The target was the bacterial transcriptional modulator of MazE/toxin MazF.

Target sequence: MNPKLGEVWLADLGIAAKTRPIVIVSRDDPDPPRALVIYVPLTTQNRGSLYEVALPRLQFLERDSTANVQGIASIPTVRIERKLGKLPEEVMLEIKQAIKFALDLQDGAE

Starting nanobody (VHH), numbered sequentially rather than by an antibody scheme: QWQLVESGGGLVQAGGSLRLSCTASGFTFPNYIMAWYRQTAGNEREWVAFINIYGYPTYAKSVKGRFTISRDNAKNTVYLQMNSLKPEDTAVYYCATRDIRETGGEYFKYWGQGTPVTVSS

Modelled complex:
Amino acid sequence: MNPKLGEVWLADLGIAAKTRPIVIVSRDDPDPPRALVIYVPLTTQNRGSLYEVALPRLQFLERDSTANVQGIASIPTVRIERKLGKLPEEVMLEIKQAIKFALDLQDGAE
Amino acid sequence: QWQLVESGGGLVQAGGSLRLSCTASGFTFPNYIMAWYRQTAGNEREWVAFINIYGYPTYAKSVKGRFTISRDNAKNTVYLQMNSLKPEDTAVYYCATRDIRETGGEYFKYWGQGTPVTVSS
């Protein structure tokens, strides 16, 4: 199993007895030092915050969704179950900028 | 009425510069992501640059280092400063926008009519 940057997967996050959609935000690495990926969870709630990226309509998701960057975390690769699809490049660029905002990595552009 | 209007296109010699503007009316600009796309005849629209609500830019590889996107929220305007222009930059340039809170639909919902740019060799 080799989840790649920008892919959307169903994963077992340990929340109730239900898998959740996530987007992979860690770099592609064929030989990672640990069997982990870094992800952002998807949710159907959009609270209008700067930590959230509203997604376009995606055929592989039944409901319109938002990437919740505040929920960024790592997960063991074994908990990643089924690939649903891949986000468009523009969406991934927006998510990456939201991650920089959330982690205070931006260089002061305004 | 909600509207995007591009301006600043024209004819310029290779190595020259142009500054495109895109002015929005009918909505509150600060909550919108702004982008520039371009299109040549017979091809799909190509992403050029994108600027988020904080003014943080991202560029396509083909224009990085030559083009600069910026925004002025007080004027509801986004700019594309194009330097060191090449004949391959010849295209119709479109601005596009999206509300950061809007889910579903197409990624960019609102588009301008385009402004043509021609770079002669």

All structures and binding changes reported here were predicted by a computational model, and none was observed experimentally.

The first candidate carried P57T in the binder's CDR2, where the proline backbone hydrogen-bonded to target Q97. The substitution was expected to leave the complex about as strong as before, so the starting design remained the current lead. Threonine only grazed target Q97 and D107. Gains elsewhere, including a salt bridge from binder K64 to target E110, may have balanced the lost hydrogen bonds.

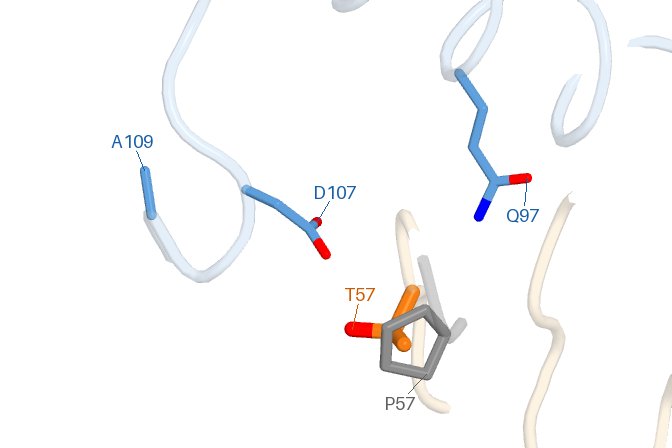
P57T with target Q97, D107 and A109, showing the old side chain in gray, the new one in orange and target residues in blue. In every panel, a dashed line is a polar contact in that particular model; only those that persist from model to model count as bonds in the text.

G105R replaced a CDR3 glycine that formed a backbone-to-backbone hydrogen bond with target R57. In our computational screen, it was predicted to weaken binding and was dropped. No reliable pose emerged, but a bulky cation beside a target arginine could have disturbed the backbone pairing.

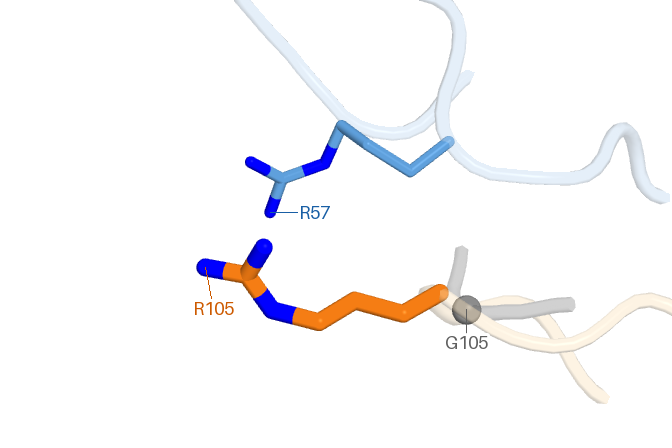
G105R with target R57.

F50Y added a hydroxyl to a CDR2 ring that rested against target L93 and E94. With F50Y, the modelled binder appeared to bind less tightly, and phenylalanine was kept. The pose was uncertain, though the cost of burying a polar group near the target leucine offered a possible explanation.

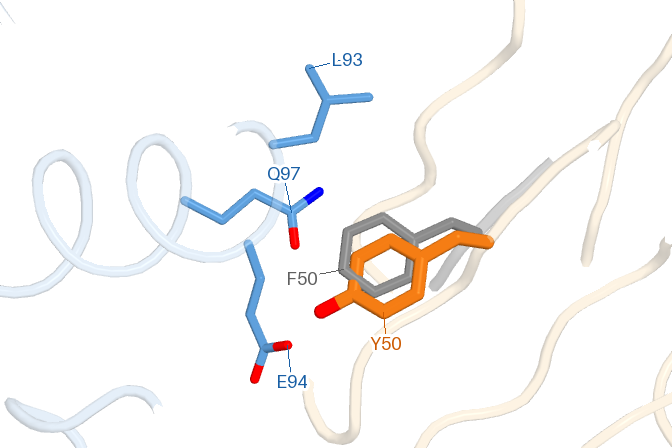
F50Y with target L93, E94 and Q97.

E106L removed a charge from a CDR3 position that only brushed target P56. The predicted effect was that binding became neither appreciably stronger nor weaker, and the current lead stood. Leucine stayed equally peripheral, suggesting that this side chain mattered little, although binder N52 and Y56 lost hydrogen bonds to target Q97.

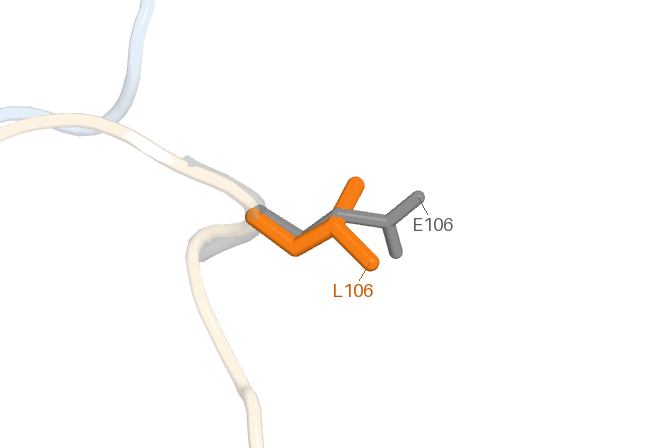
E106L, with no target residue near enough to draw.

Y56F+R101Y+Y107R spanned CDR2 and CDR3. Binder Y56 had contacted target Q97, Q106 and A109, and R101 had met target N46 and G48. Binder Y107 had lain against target P56, E90 and V91 while hydrogen-bonding to E94. Versus the current lead, this candidate was predicted to be the weaker binder and was set aside. Its contacts were unresolved, and placing a charge against the target's proline and valine was only one possible cause.

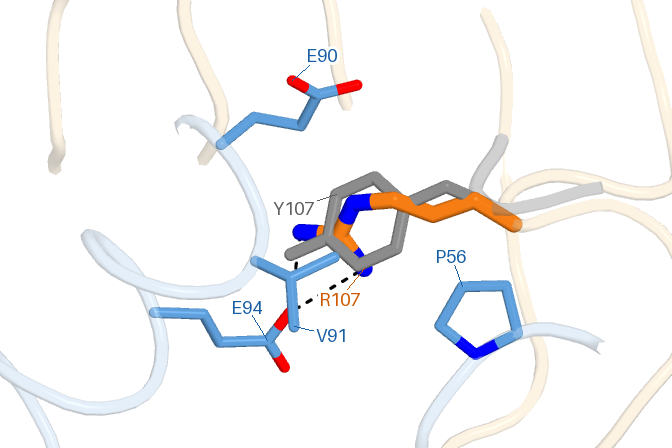
Y107R with target P56, E90, V91 and E94.

P57Y+G105W+Y107K altered the residues whose backbones bonded to target Q97 and R57, along with the tyrosine covering target P56 and V91. Here the substitutions lowered predicted binding and were not retained. The binder could not be placed reliably. Crowding at the former glycine or loss of the tyrosine's packing could each have contributed.

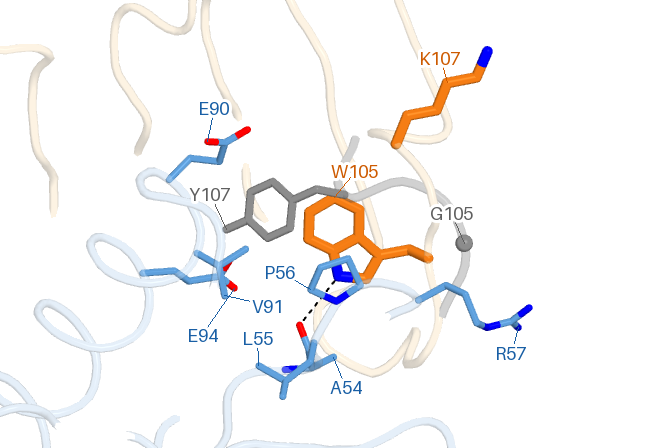
Y107K and G105W with target A54, L55, P56, R57, E90, V91 and E94.

N31P changed a CDR1 residue that had no persistent target contact. It was expected to strengthen the complex, and this candidate became the current lead. Proline also made no steady contact, but binder Y32 now met target L50, W47 met target E90, and the I100 backbone bonded to target N46. Binder Y37 and N52 lost their hydrogen bonds to the target. Because proline restricts the backbone, it may have acted indirectly by shaping CDR1.

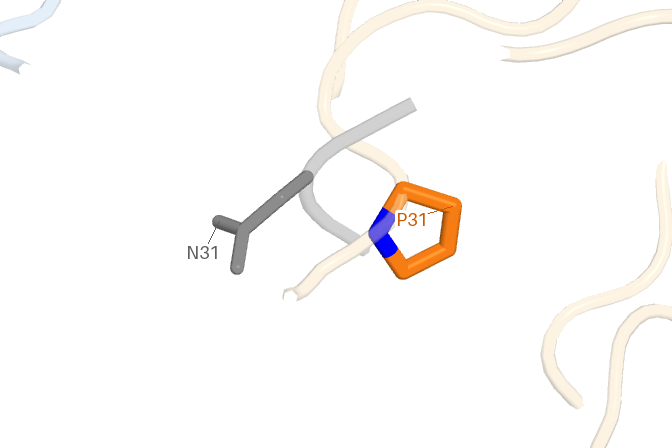
N31P, with no target residue near enough to draw.

N52Q+Y56F+T103I came next. Binder N52 had grazed target Q97, Y56 had packed against it while bonding to the target L105 backbone, and T103 had rested on target A54. In our computational screen, the combination was predicted to weaken binding greatly and was rejected. No dependable pose was obtained. Loss of the Y56 hydroxyl was a plausible contributor but could not be separated from the other changes.

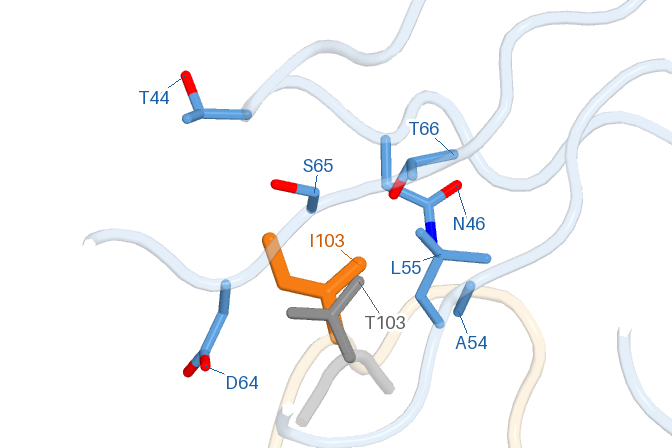
T103I with target residues including A54, D64 and S65.

I100N changed a CDR3 residue whose backbone hydrogen-bonded to target N46. With I100N, the binder appeared in the model to bind less tightly, leaving the current lead in place. Asparagine kept that bond and added one to the target G48 backbone, while binder W47 lost contact with target E90. These contacts did not clearly explain the decline.

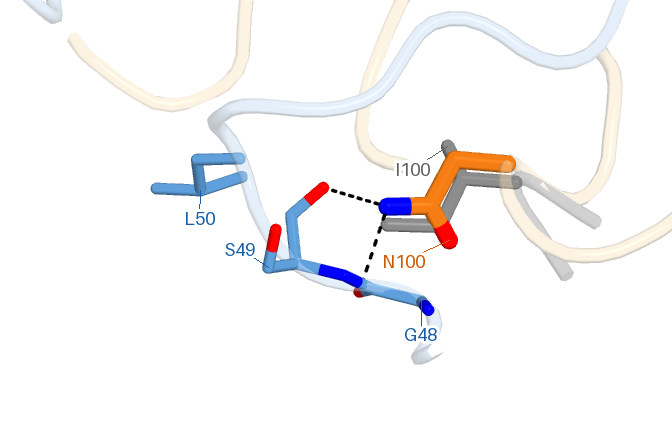
I100N with target G48, S49 and L50.

R98K+I100K+G104K affected CDR3 residues that formed, respectively, a salt bridge with target E94 and backbone hydrogen bonds with target N46 and L55. The predicted effect was much weaker binding, and the candidate was discarded. Its binding mode was unclear, but clustered lysines or a side chain at the glycine position might have disrupted the loop's fit.

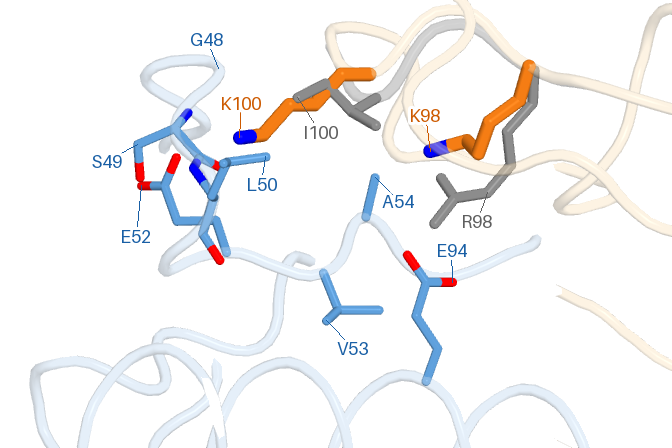
I100K and R98K, laid onto the earlier design's pose, with target residues including E52, V53, A54 and E94.

I100S placed a small polar side chain on the residue whose backbone bonded to target N46. Versus the current lead, it was computed to be the weaker binder and was not kept. Serine only skimmed target N46 and A54, and binder W47 again lost target E90. As asparagine had also fared worse while keeping the backbone bond, isoleucine's nonpolar bulk may have supported this loop arrangement.

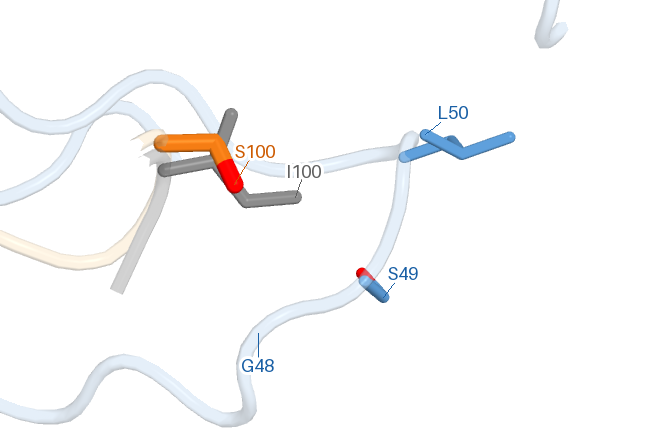
I100S with target G48, S49 and L50.

Y56F+R101Y+Y107L removed the hydroxyl near the target L105 backbone, the arginine against target G48, and the ring spanning target P56, E90, V91 and E94. Here the substitutions sharply lowered predicted binding, and the current lead was unchanged. No trustworthy contacts were available, although giving up both tyrosines' side-chain hydrogen bonds could have been costly.

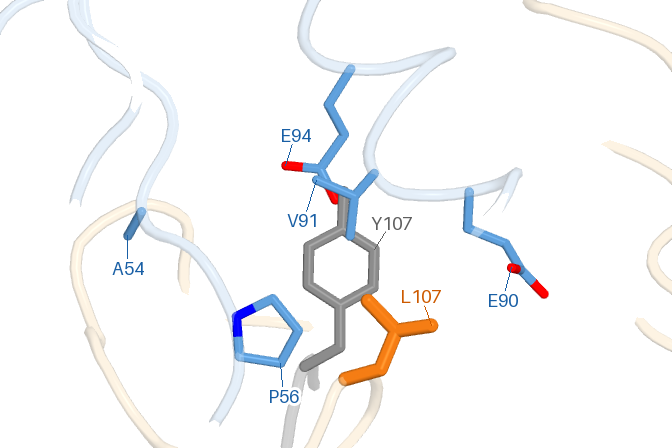
Y107L with target A54, P56, E90, V91 and E94.

Y54H altered a CDR2 ring that lay against target L50 and F101. It was expected to weaken the complex and was not adopted. The pose was poorly defined, but the polar imidazole may have been a poor match for these nonpolar neighbours.

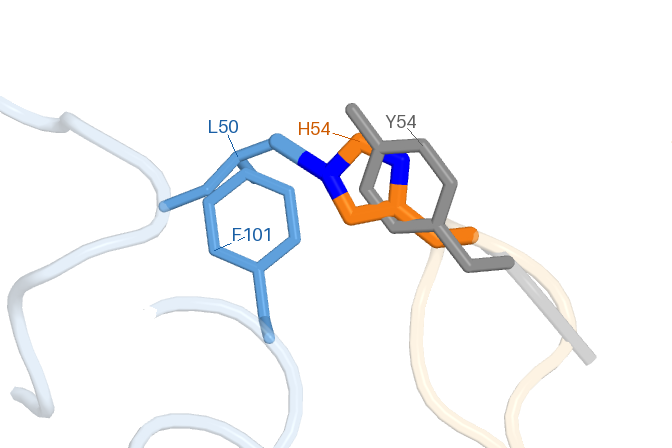
Y54H with target L50 and F101.

P57N+R101Y+Y107R replaced the proline bonded to target Q97, the arginine touching target G48, and the tyrosine bridging target P56 and the E90–E94 helical stretch. In our computational screen, it was predicted to weaken binding substantially and was dropped. No settled pose resulted. Every candidate containing R101Y had also changed binder Y107, so their effects could not be disentangled.

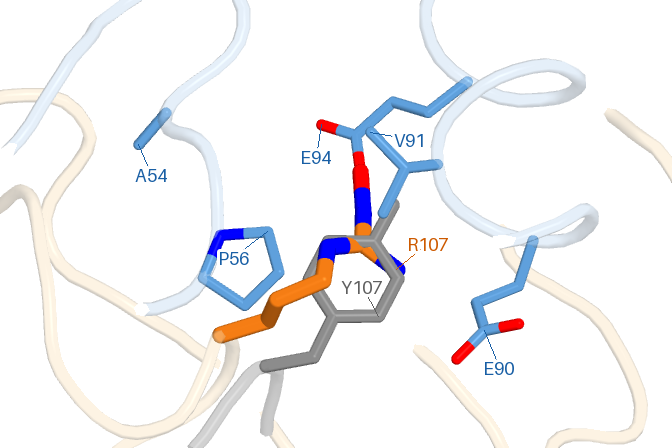
Y107R with target A54, P56, E90, V91 and E94.

Y54V+I100N+T103P changed the ring against target L50 and F101, the isoleucine bonded to target N46, and the threonine on target A54. With these substitutions, the modelled binder appeared to bind more tightly and became the current lead. Valine only grazed target L50, but N100 kept its bond to target N46, touched V53 and hydrogen-bonded to the strand backbone at E52 and A54. Binder P103 packed against target A54, D64 and S65. Since I100N alone had been unfavourable, proline may have reshaped CDR3 to give asparagine better partners, though no candidate isolated that effect.

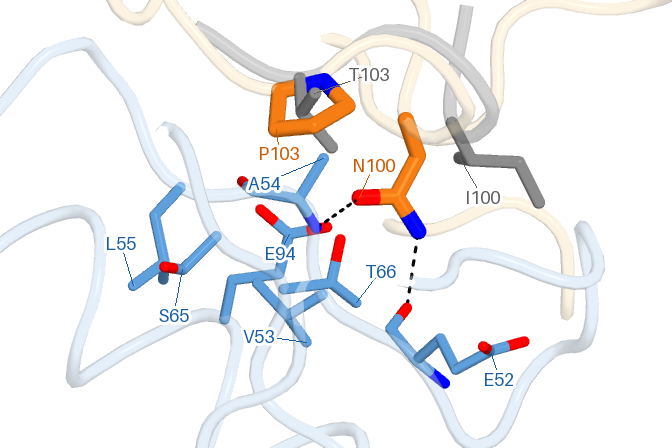
I100N and T103P with target residues including E52, V53, A54 and S65.

P57T was then tried in this background, where the proline made only glancing contact with target Q97. The predicted effect was stronger binding, and the substitution was carried forward. Threonine hydrogen-bonded to target D107 through both backbone and side chain, and binder Y56 gained packing against target L105 and D107. Unlike proline, threonine offers amide and hydroxyl donors, which the intervening substitutions may have brought within reach.

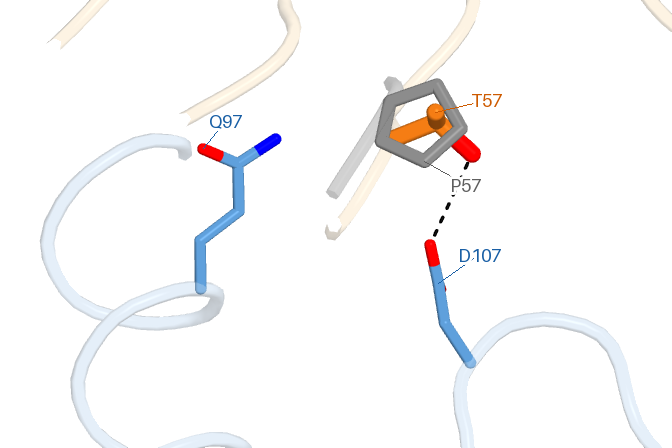
P57T with target Q97 and D107.

R98K+E102M+Y107I lay entirely in CDR3. Binder R98 had engaged target E94 and the A54 backbone, and E102 had brushed target A54. Binder Y107 had covered target P56, E90, V91 and E94, hydrogen-bonding to E90 and E94. Versus the current lead, this candidate was predicted to be the stronger binder and replaced it. Lysine preserved arginine's interactions, methionine stayed peripheral, and isoleucine fitted against target P56, P88, E90 and V91. Binder Y32 and Y37 gained packing, while T57 lost its bonds to target D107. Improved packing may have outweighed the lost hydrogen bonds, but no single substitution could be credited.

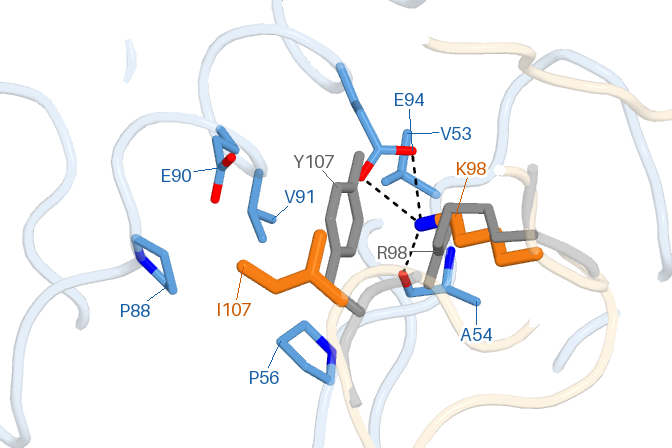
Y107I and R98K with target V53, A54, P56, P88, E90, V91 and E94.

The best design overall, predicted to bind far better than the starting nanobody, carried N31P+Y54V+P57T+R98K+I100N+E102M+T103P+Y107I: QWQLVESGGGLVQAGGSLRLSCTASGFTFPPYIMAWYRQTAGNEREWVAFINIVGYTTYAKSVKGRFTISRDNAKNTVYLQMNSLKPEDTAVYYCATKDNRMPGGEIFKYWGQGTPVTVSS

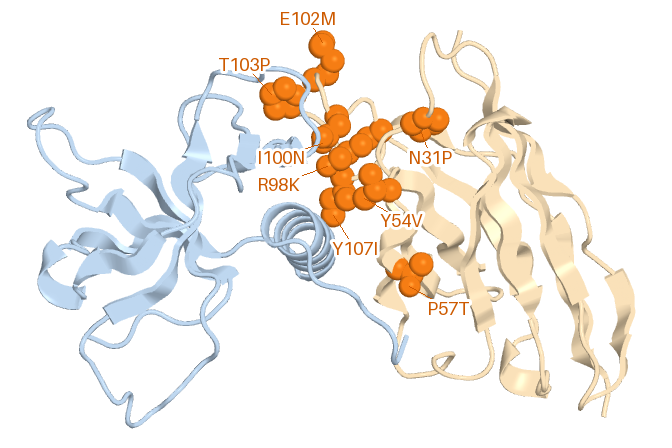
The final complex, with the target in pale blue, the binder in pale orange and side chains differing from the start as orange spheres.

Overall, the predictions favoured a binder that covered the target's E90–F101 helical face with aromatic side chains at Y37, W47, F50 and Y56, supported by a T58 hydrogen bond to target Q97. Binder Y32 and I53 supplied packing around target L50. In CDR3, the favoured features were a cation at 98 for target E94, glycines at 104 and 105 for backbone pairing with target L55 and R57, and tyrosine or isoleucine at 107 against target P56 and V91. Binder P31 was favoured on its own, whereas N100 featured in a gain only alongside V54 and P103, and T57 helped only in that background.

The predictions disfavoured a hydroxyl on binder F50, histidine at 54, arginine at 105, and asparagine or serine introduced alone at 100. Y56F, R101Y, G104K, G105W and arginine, lysine or leucine at 107 also warranted caution, although each was tested only in combination.